Researcher: The target is a ferritin-like domain-containing protein from Acidimicrobiia: MATDRAFVVAVLQAAYSGELAAAHAYRGHWRSLWRSRRADARAEIRRIEAEEWHHRRMVGEILAELGHGPQRWREALMWSIGRFFGGLCFVGGWFGPVYAAGRLEAANVGQYEQAAHHAARAGLGRYVPQLEEMVATEARHERYFGSLIVHHPLLPVAARVLGWRPPPAA

The starting design is a 76-residue minibinder: MRRRDDDGDDDDDLLFFFLFAIFVKFFEKLNDIMLFIYYMSNVKKYVDDNDDDADDDERYARKTFIEYLRYQRRRR

Predicted complex (target, then binder):
């Protein structure tokens, strides 16, 4: 019970700052596609950035209701990392940023699933619907990024090196 | 025919992918370590307030984190 609550707080603090990194990375990602013939991808990634800012606000509200707030050192670190990866998208080509985004979303799905599981065990079941909504949204993002690279020749190599295999299309 | 002429560009893309992959792996590992340290620190604070169950609470917390890492590896 108490250890489950401690876990939920720790994971949500990590998620709150992780969403900051993700949002800045996605901002650079869709901006890097300004010359791309893939205007649909640019628009969708911009929408995904907006959803990450929304998740960050929701997580921040949950933390505040639990009597906690963000870790300032993690915020500074994640801001810097998000800016770095956002910039890296401008030289990363098409495949690298898309594969990394899909893998990030897979990790976010698991993160929010585990947060929901332990919230239920900690008597924090009132947050489970919100956390499950985030799971569904991040899973939708994972499928989207996977769909962009399903036939890419580097996918087998990336899956071997980094381990993430895009989910099958719906 | 043109796709075969682009093989040299594939070498540069592969290099950038490997550099990208190194940063991704490093960041993920760093985040896992930071989460572990912070979570166990919070559990240890609780345990110091509740002496009798100290070893059991720490053992449960480590089990929780190991299961979390196992879950995340399947997702990633």
């Amino acid at each position: 019970m108490a250890t489950d609550r401690a876990f939920v707080v720790a994971v949500l603090q990590a998620a709150y700052s992780g969403e900051l990194a993700a949002a800045h990375a996605y901002r650079g990602h869709w901006r890097s596609l300004w010359r791309s013939r893939r205007a649909d991808a640019r628009a969708e990634i911009r929408r995904i950035e907006a959803e990450e800012w929304h998740h960050r606000r929701m997580v921040g509200e949950i933390l505040a209701e639990l009597g906690h707030g963000p870790q300032r050192w993690r915020e500074a670190l994640m801001w810097s990392i998000g800016r770095f990866f956002g910039g890296l998208c401008f030289v990363g080509g098409w495949f690298g940023p898309v594969y990394a985004a899909g893998r990030l979303e897979a990790a976010n799905v698991g993160q929010y699933e585990q947060a929901a599981h332990h919230a239920a065990r900690a008597g924090l079941g009132r947050y489970v619907p919100q956390l499950e909504e985030m799971v569904a949204t991040e899973a939708r993002h994972e499928r989207y990024f996977g769909s962009l690279i399903v036939h890419h020749p580097l996918l087998p190599v990336a899956a071997r090196v980094l381990g993430w295999r895009p989910p099958p299309a719906a | 025919m043109r796709r075969r002429d682009d093989d040299g560009d594939d070498d540069d893309d592969l290099l950038f992918f490997f550099l990208f992959a190194i940063f991704v792996k490093f960041f993920e590992k760093l985040n896992d370590i930071m989460l572990f340290i912070y979570y166990m620190s919070n559990v240890k604070k609780y345990v110091d307030d509740n002496d009798d169950d100290a070893d059991d609470d720490e053992r449960y917390a480590r089990k929780t984190f190991i299961e979390y890492l196992r879950y995340q590896r399947r997702r990633r």

Where does it sit?

Modeller: On a largely helical surface. The binder's first helix runs from a hydrophobic region around target Phe85, Phe95 and Leu162 to target Phe7 and Ala10, while its second reaches target Gln114 and Glu142. All structures and binding effects here are inferred by computation, not observed.

Researcher: The first candidate is p.Asp9Ile/p.Phe20Ile. Binder Asp9, in a loop, has no stable contact, while Phe20, in the first helix, lies against target Phe85, Leu88, Pro97 and Ala100. What happens?

Modeller: Predicted affinity increases, and this becomes the incumbent. Ile9 grazes target Leu154, and Ile20 rests on target Ala100. The pose shifts, letting binder Asp13 hydrogen-bond to the target's Phe95 backbone. The smaller side chain at 20 may allow that reseating, but neither swap is tested alone.

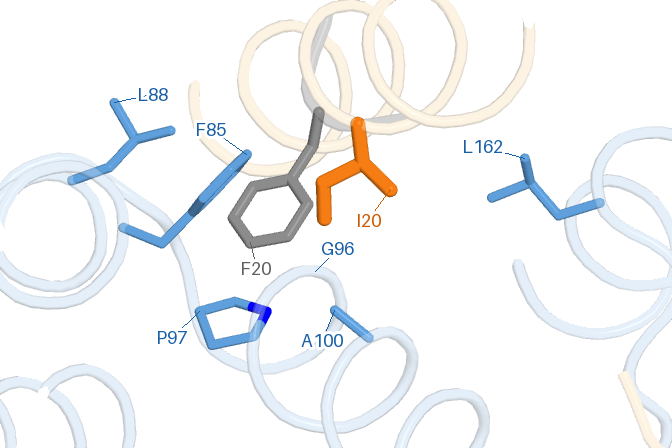
The p.Phe20Ile swap near Phe85, Leu88, Pro97 and Ala100, with the old side chain gray, the new one orange and target residues blue. These views use one predicted model apiece and draw its polar contacts as dashes; the text follows the consensus of the predictions, so the two can differ.

Researcher: What about p.Ile20Met, replacing the isoleucine on target Ala100?

Modeller: It scores level with the incumbent, which stays. Methionine keeps that contact and adds target Tyr99, suggesting that either aliphatic shape fits.

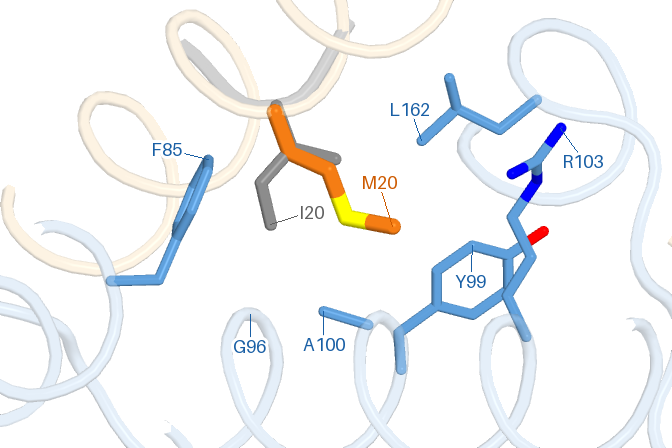
The p.Ile20Met swap near target Tyr99 and Ala100.

Researcher: And p.Asp6Glu? This loop aspartate only brushes target Trp94 and His152.

Modeller: Predicted affinity is essentially unchanged, so Asp6 remains. Glutamate carries the same charge and makes the same glancing contacts.

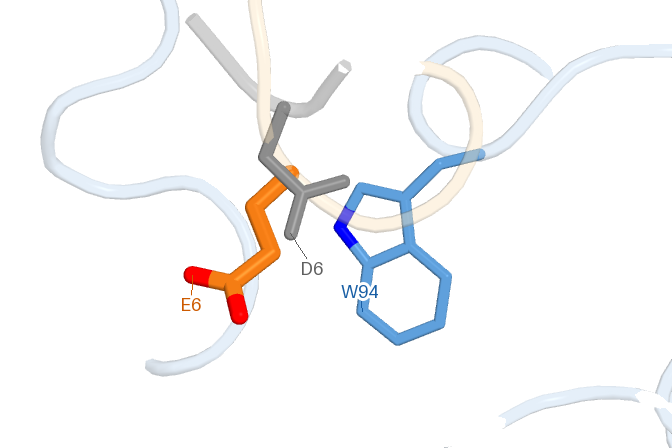
The p.Asp6Glu swap near target Trp94.

Researcher: Next is p.Asp13Phe. In the first helix, Asp13 hydrogen-bonds to the target backbone from Gly93 to Gly96 and touches target Leu154.

Modeller: The calculation disfavors it. Phenylalanine loses those bonds and only skims target Gly92. A carboxylate can accept hydrogen bonds from backbone amides at the start of a helix, and a phenyl ring probably offers no substitute here.

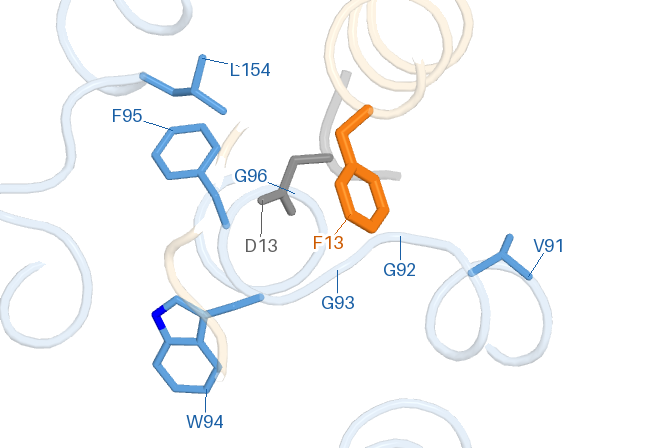
The p.Asp13Phe swap beside target Gly93, Trp94, Phe95 and Gly96.

Researcher: How does p.Ala21Gly/p.Val24Gln fare? Ala21 is lightly in touch with target Val161 and Leu162, and Val24 sits against target Arg103 and Leu162.

Modeller: The calculation has no real preference, and the incumbent holds. Gly21 still grazes target Leu162, while Gln24 hydrogen-bonds to target Arg103 and the Ala100 backbone. Binder Asp13 loses its bond to target Phe95, so gains and losses may cancel.

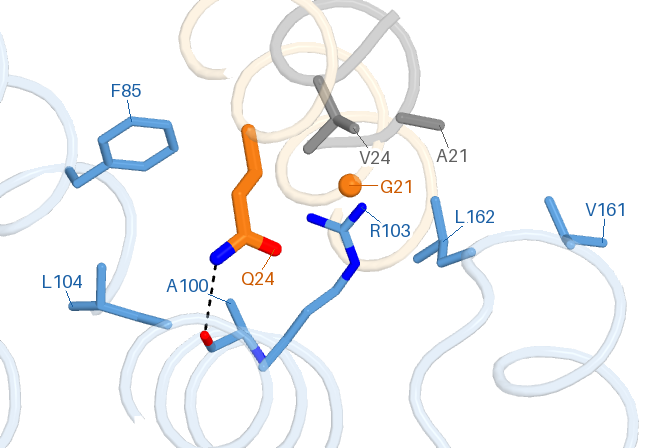
The p.Ala21Gly/p.Val24Gln swaps near target Ala100, Arg103 and Leu162.

Researcher: In the second helix, Tyr68 lies against target Phe7, Val11 and Gln114. What does p.Tyr68Gly do?

Modeller: Predicted affinity decreases sharply. The complex can no longer be placed reliably, so there are no new contacts to describe. Glycine removes the whole ring and tends to destabilize helices, and either effect could contribute.

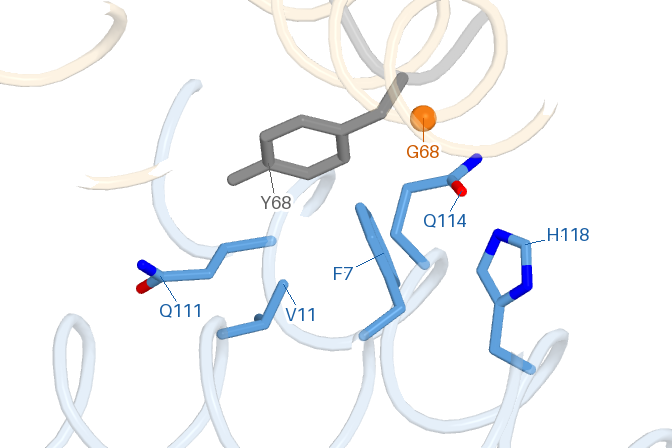
The p.Tyr68Gly swap near target Phe7, Val11 and Gln114.

Researcher: Back in the first helix, Leu19 rests on target Leu88. How about p.Leu19Phe?

Modeller: It performs about equally in silico and is not kept. Phenylalanine meets the same leucine, so the larger ring apparently adds little.

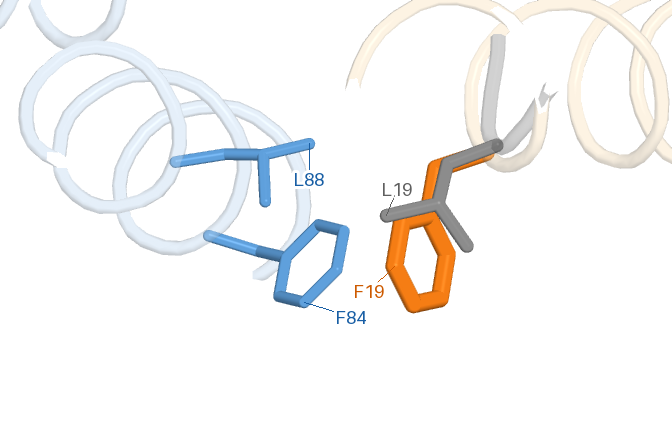
The p.Leu19Phe swap near target Phe84 and Leu88.

Researcher: Take p.Phe27Ile/p.Arg76His. Phe27 has no consistent contact in the incumbent's pose, and the terminal Arg76 lies along target Arg103 and Ala107.

Modeller: That candidate is inferior by the score. Ile27 reaches target Ile81, but His76 makes only faint contacts, and binder Asp13 loses its bond to the target's Gly96 backbone. Looser packing at the terminus may matter, though the two swaps cannot be separated.

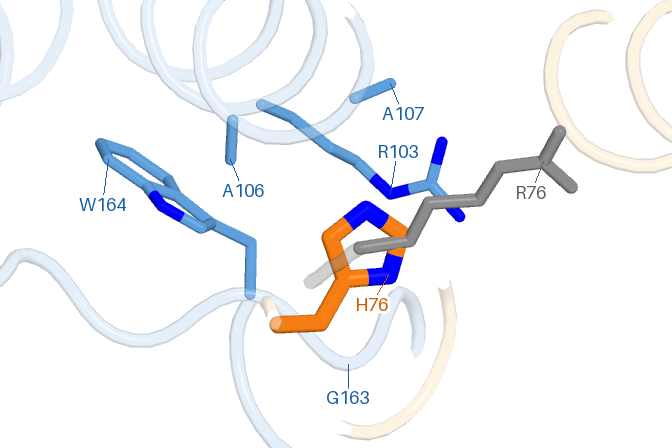
The p.Arg76His swap near target Arg103, Ala107 and Trp164.

Researcher: What of p.Tyr39Val/p.Tyr46Glu? Tyr39 covers target Ala6, Phe7 and Ala10 and hydrogen-bonds to the Thr3 backbone. Tyr46 just reaches target Ala2.

Modeller: It scores far below the incumbent. Val39 loses the bond and most of the packing, while Glu46 still grazes target Ala2. Shortening residue 39 is the likelier cause, since valine cannot span that surface, but no candidate isolates it.

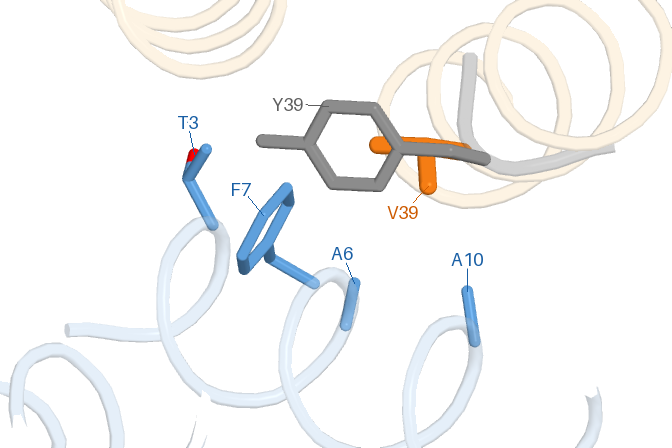
The p.Tyr39Val swap near target Thr3, Ala6, Phe7 and Ala10.

Researcher: Now p.Glu28Ala/p.Asp57Tyr. Glu28 forms a salt bridge with target Arg103, and Asp57, in the second helix, brushes target Thr3.

Modeller: The pair underperforms badly in silico. Ala28 has no lasting contact, and Tyr57 gets no more from target Thr3 than aspartate does. Leaving the target's arginine without its acidic partner plausibly hurts, although the tyrosine may share responsibility.

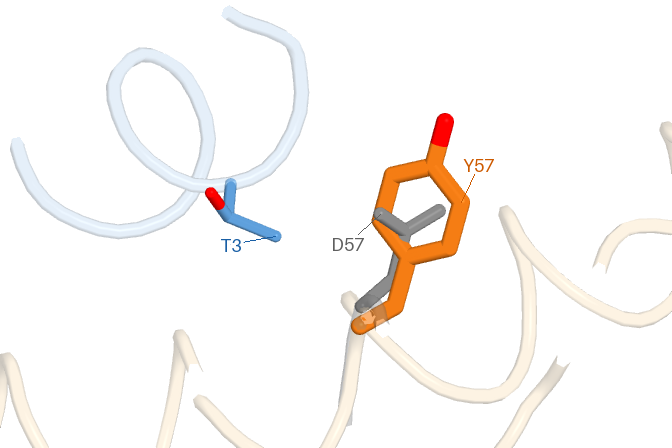
The p.Asp57Tyr swap near target Thr3.

Researcher: And p.Arg4Tyr/p.Leu35Ile? Arg4, in the loop, is marginally in contact with target Trp94, while Leu35 sits on target Ala10 and Ala14.

Modeller: This is disfavored by the calculation. Tyr4 settles against target Ser36, while Ile35 keeps target Ala14 but loses Ala10. Binder Asn31 also loses a hydrogen bond to target Arg74. Isoleucine's branching near the backbone may fit less well, but either swap could be responsible.

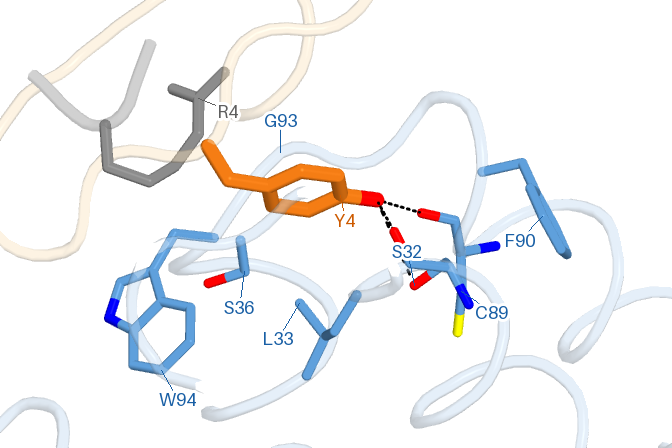
The p.Arg4Tyr swap near target Ser36 and Trp94.

Researcher: What does p.Ile20Glu do to the position facing target Ala100?

Modeller: Predicted affinity decreases. Glutamate touches target Ala100 and Leu162 but finds no salt bridge. Since isoleucine and methionine are comparable here, the likely cost is placing a charge in nonpolar surroundings.

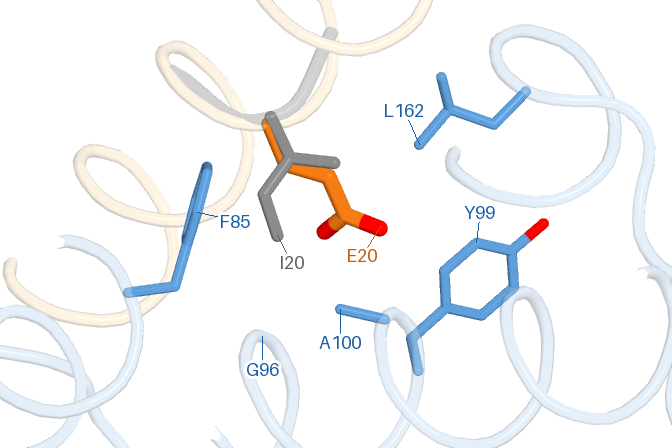
The p.Ile20Glu swap near target Phe85, Ala100 and Leu162.

Researcher: Then p.Tyr38Gln. In the first helix, Tyr38 contacts target Ala10, Gln13 and Gln71, with a hydrogen bond to Gln13.

Modeller: It outperforms the incumbent in silico and replaces it. Gln38 stays against target Ala10 and Gln71 and now hydrogen-bonds to Gln71. A slimmer amide, able to donate and accept bonds, may suit this polar spot better than a ring. Farther away, binder Ala21 and Lys25 gain contact with target Leu162, while binder Asp13 loses some packing.

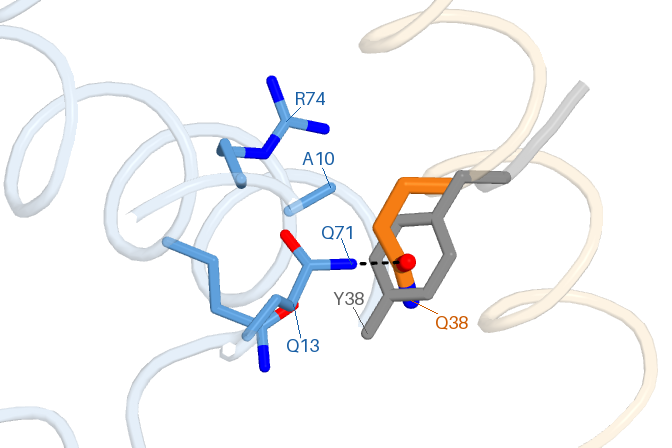
The p.Tyr38Gln swap near target Ala10, Gln13 and Gln71.

Researcher: What if p.Gln38Met replaces that glutamine, with its packing on target Ala10 and bond to target Gln71?

Modeller: Methionine scores below the incumbent. It hardly reaches target Gln71 and makes no hydrogen bond. The two side chains are similar in size, so glutamine's advantage probably involves its amide as well as its slimness.

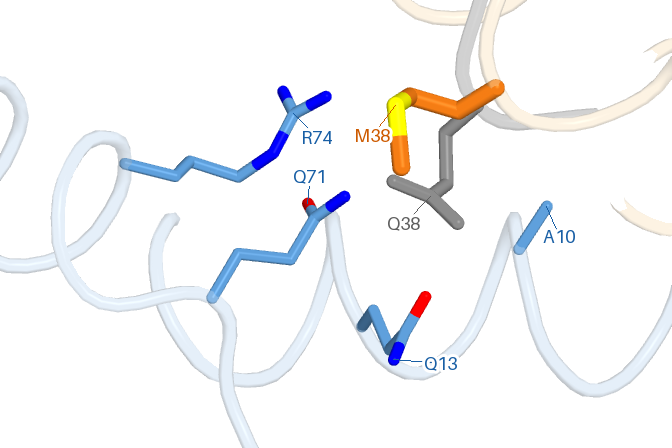
The p.Gln38Met swap near target Ala10, Gln13 and Gln71.

Researcher: Binder Lys25 lies on target Leu162, close to the like charge of target Arg103. How does p.Lys25Arg compare?

Modeller: The two are about even by the score, and lysine stays. Arginine keeps the leucine contact and hydrogen-bonds to the target's Val161 backbone. It is still positive, which may be why so little changes.

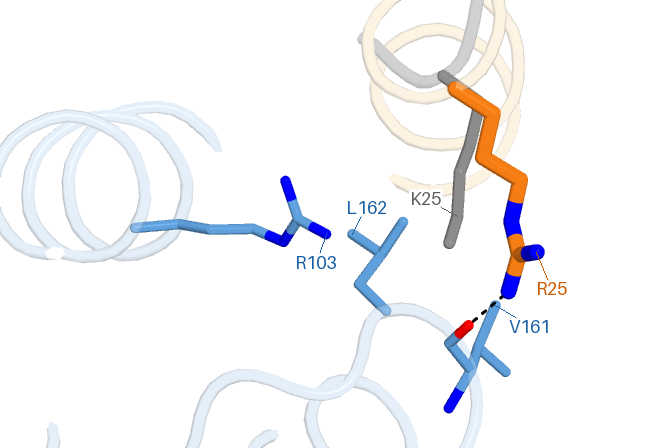
The p.Lys25Arg swap near target Arg103, Val161 and Leu162.

Researcher: Consider p.Phe27Tyr. In the current incumbent, Phe27 nestles against target Ile81, Phe84 and Phe85.

Modeller: Tyrosine is favored by the calculation and carried forward. It keeps target Ile81 and Phe85, gives up Phe84, and adds Met78 and Leu104. Binder Ile20 also gains contact with target Gly96 and Pro97. No hydrogen bond appears for the hydroxyl, so the benefit may come from a longer aromatic side chain seating more fully between target helices.

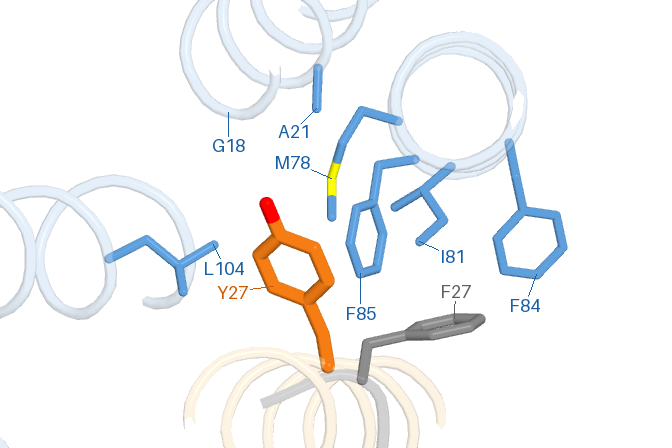
The p.Phe27Tyr swap among target Met78, Ile81, Phe85 and Leu104.

Researcher: What about p.Asp5Asn, where the loop aspartate skims target Trp94?

Modeller: Predicted affinity hardly moves, so Asp5 stays. Asparagine has no persistent contact, and the charge seems unimportant here.

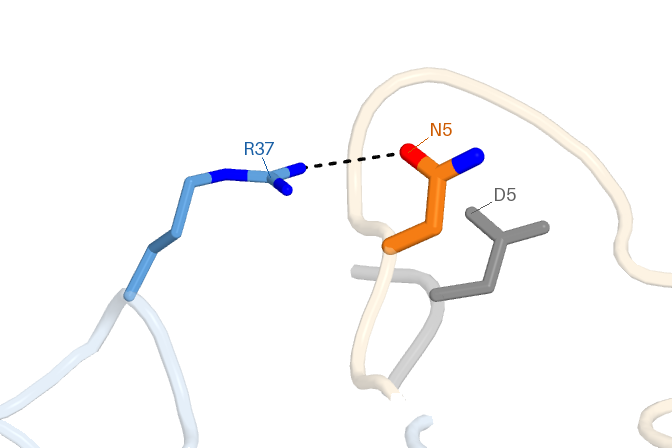
The p.Asp5Asn swap near target Arg37.

Researcher: And p.Ile9Asn? Ile9 now rests on target Pro153 and Leu154.

Modeller: It scores alongside the incumbent, which is retained. Asparagine loses both contacts, so that packing appears dispensable. This hints that position 20 matters more in the first candidate, though the surrounding design now differs.

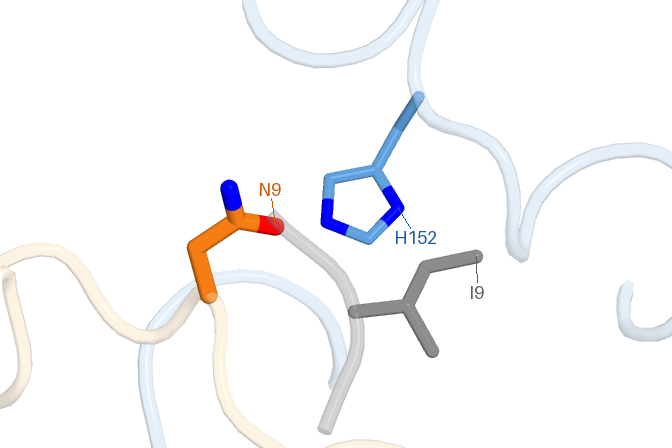
The p.Ile9Asn swap near target His152, with the old binder overlaid on the new pose.

Researcher: Which design comes out best overall?

Modeller: The one carrying p.Asp9Ile/p.Phe20Ile/p.Phe27Tyr/p.Tyr38Gln, which scores far above the start and has a confidently predicted interface: MRRRDDDGIDDDDLLFFFLIAIFVKFYEKLNDIMLFIQYMSNVKKYVDDNDDDADDDERYARKTFIEYLRYQRRRR

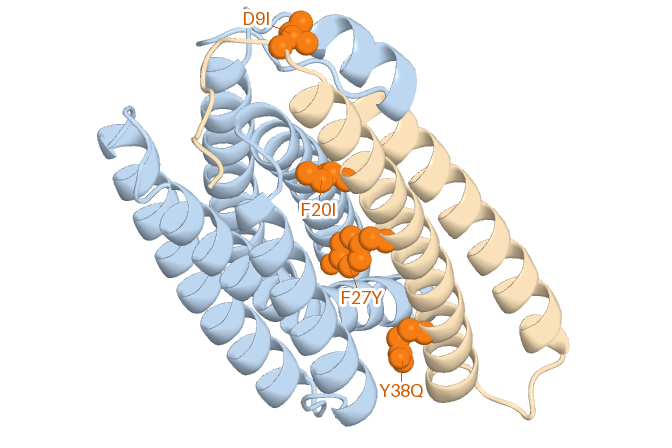
The final complex, with the target pale blue, the binder pale orange and side chains that differ from the start as orange spheres.

Researcher: So what does this target want from a binder?

Modeller: The predictions favor a long helix that matches hydrophobic and polar patches in turn. That means isoleucine or methionine at binder position 20, near target Pro97 and Ala100, tyrosine at 27 between target Met78, Phe85 and Leu104, and glutamine at 38 beside target Gln13 and Gln71. On the second helix, they favor keeping Tyr68 against target Phe7 and Gln114.

With less certainty, because the evidence comes from paired swaps, they support keeping binder Tyr39 over target Ala6 and Phe7, Glu28 opposite target Arg103, and Leu35 on target Ala10. Aspartate is preferred to phenylalanine at 13, although its backbone bonds are not a steady feature of the final pose.

The swaps to avoid, by these predictions, are a negative charge at 20, methionine at 38 and glycine at 68. Loop positions 5, 6 and 9 tolerate the alternatives tried, as do helix positions 19 and 25, and an extra contact does not by itself raise predicted affinity.